# Minibinder variants against the B12-binding N-terminal domain of human methionine synthase

The starting design was an 83-residue helical minibinder that lay with its first and fourth helices against a largely helical face of the target, the B12-binding N-terminal domain of human methionine synthase.

Target sequence: QTDEWRNGPVEERLEYALVKGIEKHIIEDTEEARLNQKKYPRPLNIIEGPLMNGMKIVGDLFGAGKMFLPQVIKSARVMKKAVGHLIPFMEKEREETR

Starting design: DEELREEAEAEALLATVRFFDAVRDDAPPSEEGQQRLRRQARGLIEAKVAAGGPELARFLAENPDIAEEVLRFFDLLYDLKRR

Predicted complex (target, then binder):
């Protein structure tokens, strides 16, 4: 299989990985997005943008009967890893903006 | 049962994503509004998991950490959106 999807912008890679259930690069790609503070000034922007967009596609496919639960579970694992990477930064932001 | 746990977790996550997508372009809620949204999200999680059958619904009820983890993340997200 080709890895041409790795050549696209990080938001497209995050969405692709969520839909396909690919964990291999998810922490690396999430950190890449986080460090691009011009596009993603806050970690919540990554959550609301590419991560939610990818999971919306998963939900639509599952609801349409075009994706089945074993694949949805793989997608959920990918989302949990990405979110888990961002949570410490989100908690730090919450503490600092009190 | 590990299989049931992963199924319930995935269904809870999907319910929350759908709910969030429906409300994400609205103005950030007040603290009281956030509590109403949290209750709505919990109801959707319970309904979505229950649609998977009575065994999965019972598993969710017996393992409250599953829904609570997702709802805690929801709260964190909205705490930050208000700031």

On binder helix 1, L13, L14, V17 and F20 covered a nonpolar stretch that included target M52, M55, F62, V72 and M79. Helix 4 rested against target I47, V83 and M90, and the binder's tail reached target R94 and T97.

The structures and binding effects described here are plausible, but all are predictions and none was measured. Each candidate carried replacements in the binder and was compared with the template, the best design up to that point.

## 1. F20Y

F20Y was predicted to strengthen binding, and this candidate became the template. The ring on helix 1 still lay against target E48 and M52, while its new hydroxyl formed a hydrogen bond to E48. Binder D21 and R24 also gained salt bridges to target K56 and E48, respectively. Tyrosine probably suited this boundary between nonpolar and charged surface.

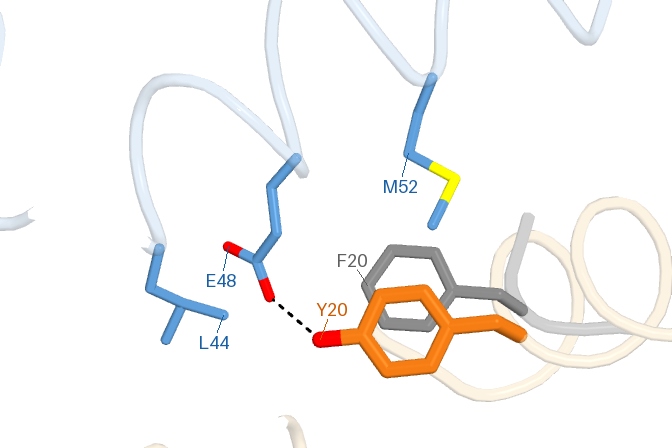
F20Y beside target L44, E48 and M52, with the old side chain in gray, the new one in orange and target residues in blue. Throughout, dashed lines are the polar contacts of just the one model drawn; a bond that most other predictions lack is treated as absent in the text.

## 2. E7A+K81R+R83Q

Computed binding held steady with E7A+K81R+R83Q, so the template stayed. Alanine at position 7 only grazed target L69, arginine at 81 preserved the salt bridge to target E48, and glutamine at 83 still hydrogen-bonded to target R94 and T97. The last two largely reproduced existing polar interactions.

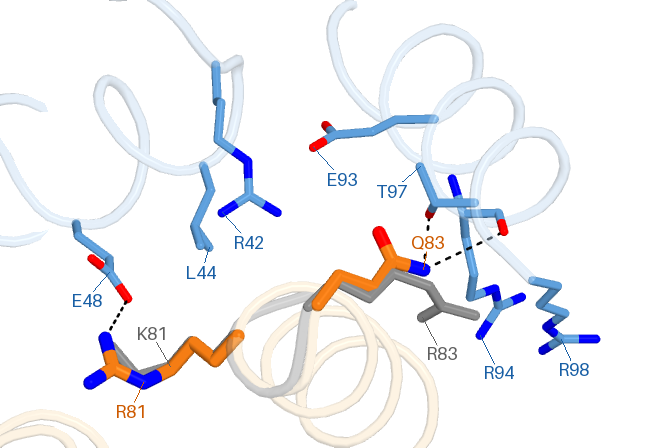
K81R and R83Q near target E48, R94 and T97.

## 3. V17Y

V17Y was predicted to be neutral and was not kept. The larger side chain, midway along helix 1, stayed on target M52 but traded target M55 for M79. Binder R18 gained a hydrogen bond to the backbone of target K56 as binder D21 lost its salt bridge there, so gains and losses may have cancelled.

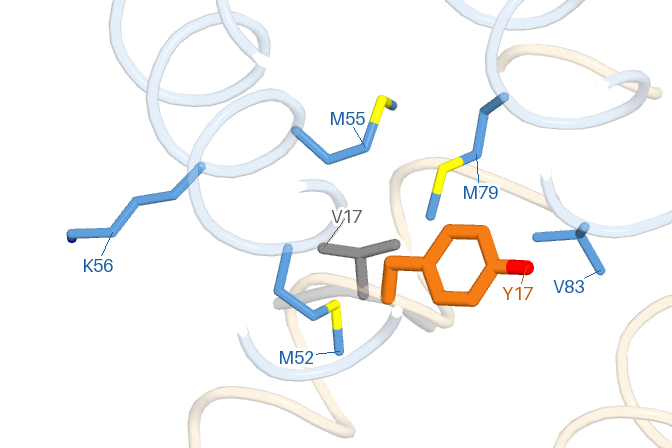
V17Y among target M52, M55 and M79.

## 4. R83Q

On its own, R83Q scored level with the template and was set aside. The terminal arginine had hydrogen-bonded to target R94 and T97 but sat near the positive charge of target R98. Glutamine simply leaned on T97, perhaps giving up those bonds in exchange for less repulsion.

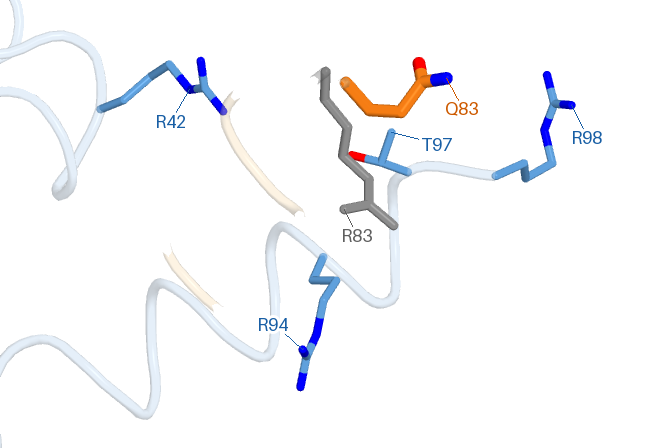
R83Q beside target R94, T97 and R98.

## 5. D21M+R83Q

Predicted affinity hardly moved with D21M+R83Q, and neither replacement was retained. On helix 1, methionine exchanged the salt bridge to target K56 for nonpolar contact spanning target M52 and K56. Glutamine kept a hydrogen bond to target T97, while binder R24 lost its salt bridge to target E48.

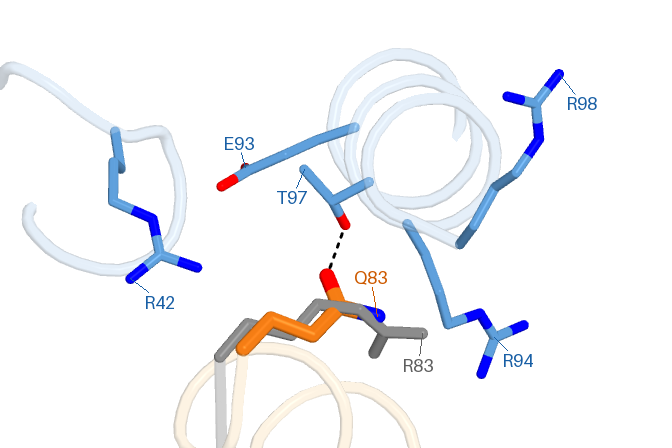
R83Q with target E93, R94 and T97.

## 6. E11L+D21M

With E11L+D21M, computed binding went up slightly, giving a new template. Leucine on helix 1 kept the contact with target F62 and added target L69, while methionine again spanned target M52 and K56. Placing leucine instead of a charge beside nonpolar residues may have helped, although it was never tested alone.

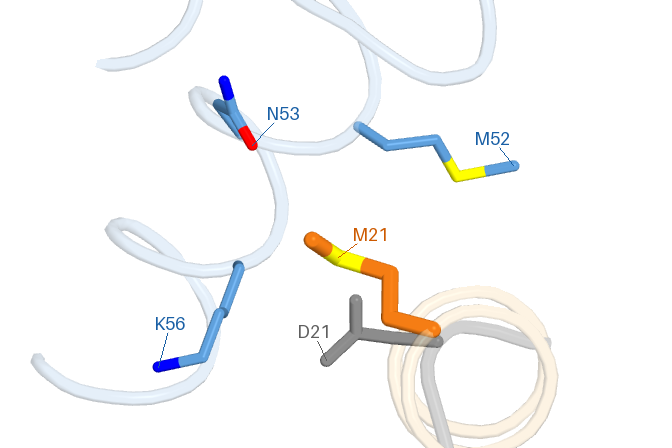
D21M next to target M52, N53 and K56.

## 7. R83Q

On the updated template, R83Q was again predicted to be neutral and was left out. Glutamine lost arginine's hydrogen bonds to the target backbone but still touched target R94 and hydrogen-bonded to T97. Those backbone bonds apparently mattered little.

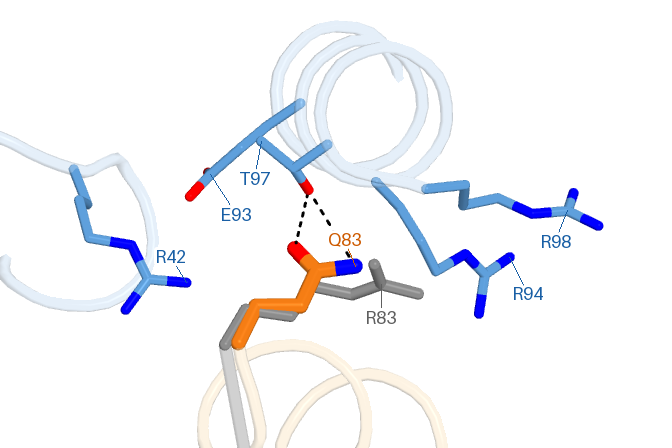
R83Q near target R42, R94 and T97.

## 8. Y20T+L80W+R83Y

Y20T+L80W+R83Y scored below the template and was dropped. Threonine still reached target M52 but lost the ring's contact and hydrogen bond with target E48. Tryptophan on helix 4 lay against target M90, E91 and R94, and the terminal tyrosine against R94 and T97. Binder L76 and L77 lost contacts, suggesting that the added bulk disturbed helix 4, though no single replacement could be blamed.

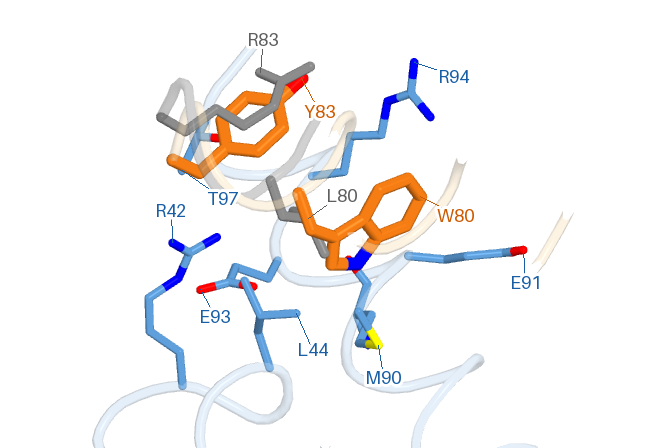
L80W and R83Y among target R42, M90, R94 and T97.

## 9. E9P+L13F

Predicted affinity fell with E9P+L13F, leaving the template in place. Phenylalanine kept target M79 but left M55 and A76 for K80 and V83, and proline also met target K80. Contacts shifted along the start of helix 1. Proline, which lacks a backbone hydrogen-bond donor, may have strained that helix, or the larger ring may have fitted poorly.

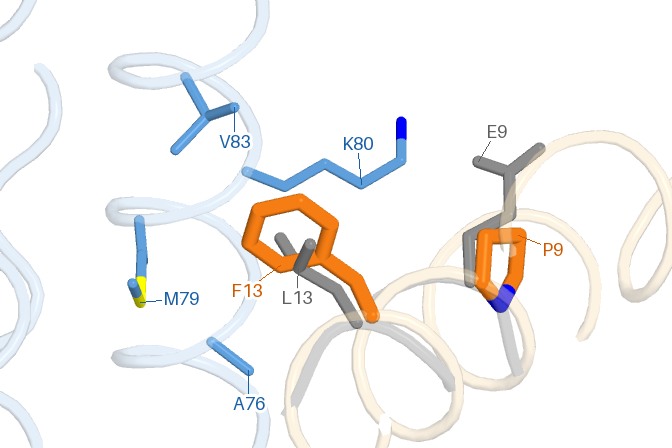
E9P and L13F near target A76, M79, K80 and V83, with the old binder laid onto the new pose.

## 10. G52Q+L80A+R83Q

G52Q+L80A+R83Q was predicted to be slightly beneficial, and all three replacements entered the template. Glutamine at 52, on helix 2, only brushed target F62 and L69. Alanine at 80 kept the backbone hydrogen bond to target R42 and touched target L44 in place of M90, E93 and R94. The terminal glutamine rested on R94. Since R83Q alone had been neutral, the gain probably involved the others, perhaps through a reseating of helix 4.

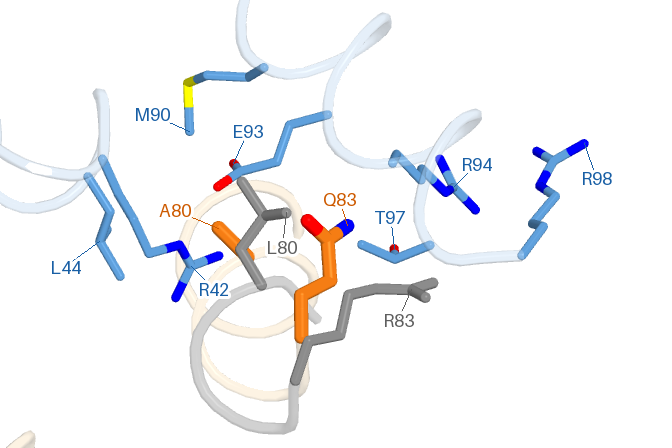
L80A and R83Q with target R42, L44, M90 and R94.

## 11. E9D+M21L

E9D+M21L left computed binding about the same and was not adopted. Aspartate maintained the salt bridge to target K80, and leucine covered target M52 and K56 as methionine had. Both helix 1 replacements conserved the existing chemistry.

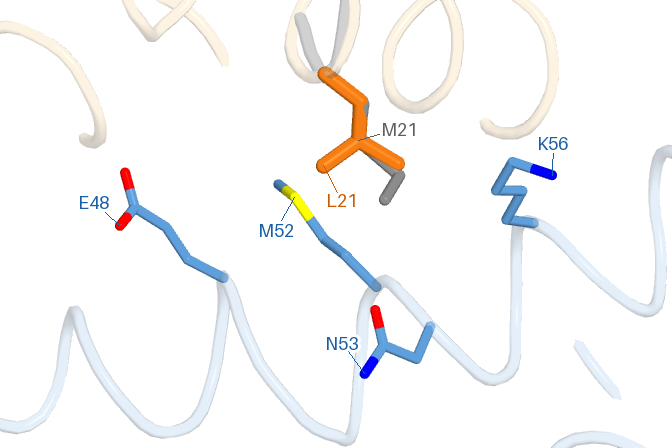
M21L beside target M52 and K56.

## 12. D79W+Q83E

The pair D79W+Q83E was predicted to be deleterious and was discarded. Tryptophan, late in helix 4, lay against target E93 and R94, where aspartate had scarcely reached R94. Glutamate at 83 lost glutamine's contact with R94. Farther away, the salt bridge from binder E9 to target K80 disappeared, as did the contact of binder F73 with target M52. The new ring contacts apparently did not compensate.

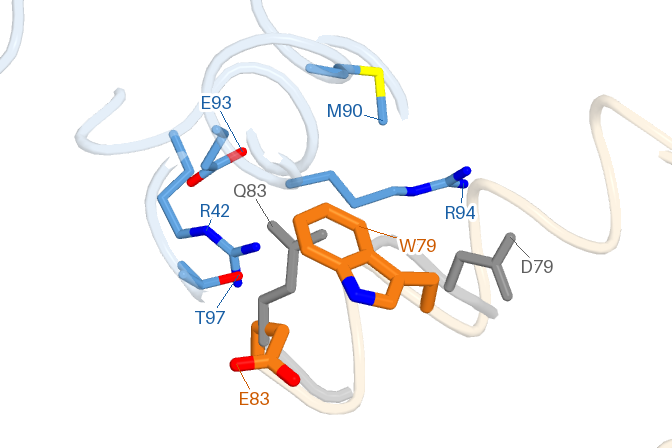
D79W and Q83E near target E93, R94 and T97.

## 13. A10I+M21I+Q83N

Computed binding went down with A10I+M21I+Q83N, so the template stood. Isoleucine at 10 added target L69 to alanine's partners, V72 and I73. Isoleucine at 21 kept target M52 and K56, while asparagine slipped off target R94. Binder E6 and E9 lost their salt bridges, possibly because bulk at position 10 nudged helix 1, although that replacement was not isolated.

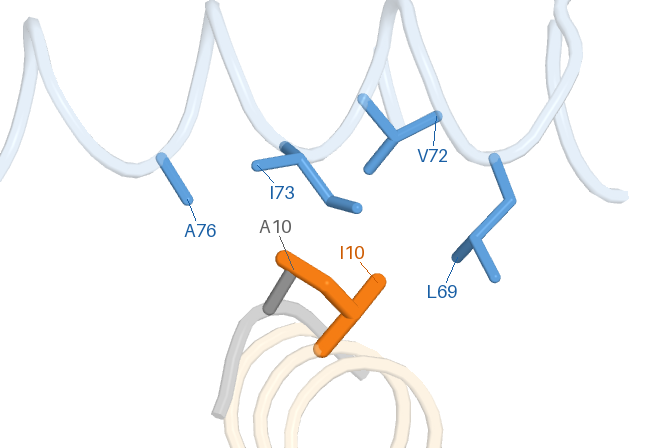
A10I against target L69, V72 and I73.

## 14. E6L+E9W+Y20K

E6L+E9W+Y20K scored about even with the template and was not carried forward. Leucine and tryptophan replaced the salt bridges to target R77 and K80 with packing across target I73, A76, R77 and K80. Lysine at 20 touched target M52 but lost the hydrogen bond to target E48. The new packing, and a salt bridge from binder E69 to target K80, may have offset the losses.

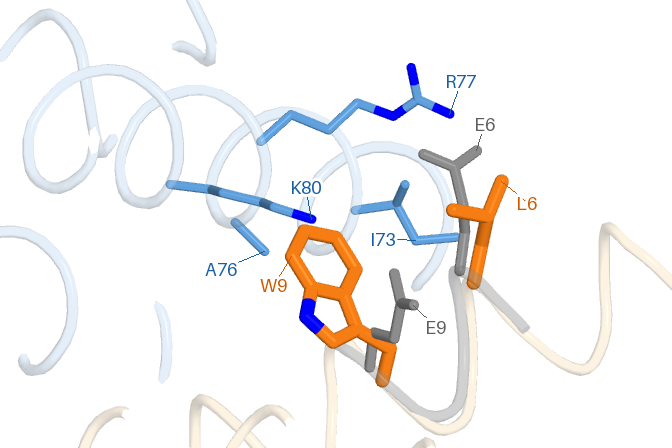
E6L and E9W along target I73, A76, R77 and K80.

## 15. K48M

Predicted affinity was essentially unchanged by K48M, which was not kept. The lysine on helix 2 had touched target F62, whereas methionine found no lasting partner. That contact seemed dispensable, perhaps because binder L11 and L14 also covered F62.

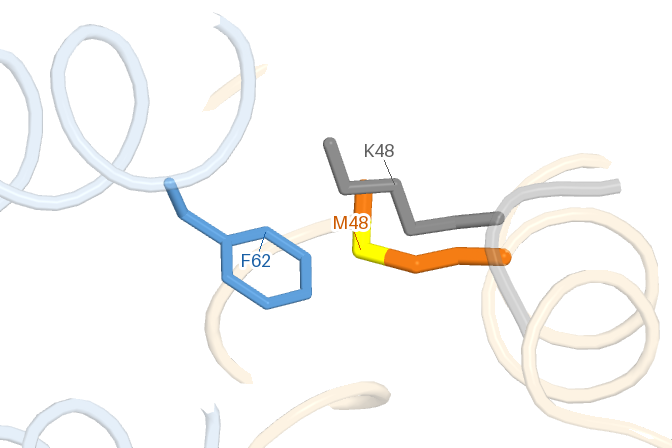
K48M near target F62.

## 16. E7A

E7A was predicted to be neutral, and the template remained. Alanine, early in helix 1, kept contact with target L69 but no longer reached target I73. Neither the length nor the charge of glutamate appeared necessary here.

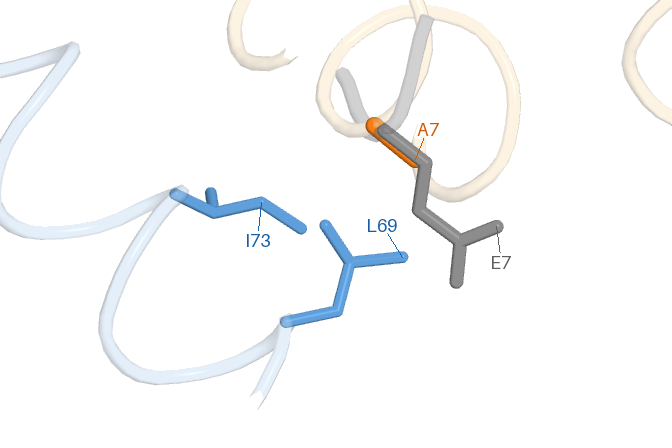
E7A beside target L69 and I73.

## The best design

Candidate 10 was the best overall, carrying E11L+F20Y+D21M+G52Q+L80A+R83Q. It scored far above the starting design, and its interface was predicted with confidence.

Final sequence: DEELREEAEALALLATVRFYMAVRDDAPPSEEGQQRLRRQARGLIEAKVAAQGPELARFLAENPDIAEEVLRFFDLLYDAKRQ

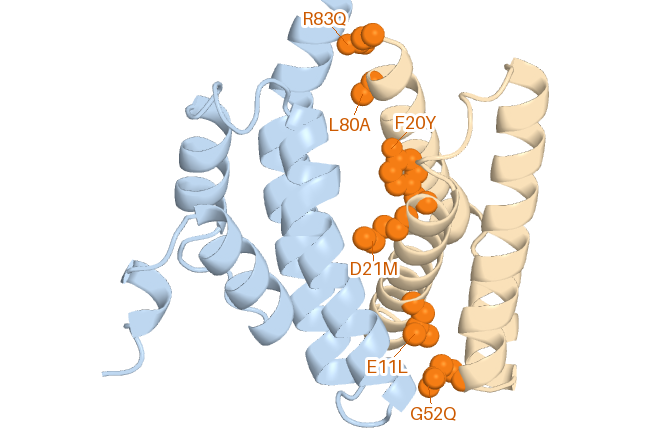
The final complex, with the target in pale blue, the binder in pale orange and side chains that differ from the start as orange spheres.

## What this target wants from a binder

The predictions favored a nonpolar face on helix 1: A10, L11 and L14 over the patch formed by target F62, L69, V72 and I73, and L13, V17 and M21 over the target's methionines. Polar groups suited the rim. Tyrosine at 20, hydrogen-bonded to target E48, was the only replacement predicted to help on its own, although lysine was tolerated there in combination. Acids at 6 and 9 paired with target R77 and K80, with larger nonpolar residues a possible alternative.

On helix 4, the favored design placed F73, L76 and L77 on nonpolar surface around target M52, V83 and M90, with a small residue at 80 and a positive one at 81 facing target E48. Binder positions 7 and 48 tolerated change, and 83 accepted arginine or glutamine.

The predictions disfavored combinations with proline at 9 and phenylalanine at 13, isoleucine at 10, or tryptophan at 79 or 80, though none of these was tested alone.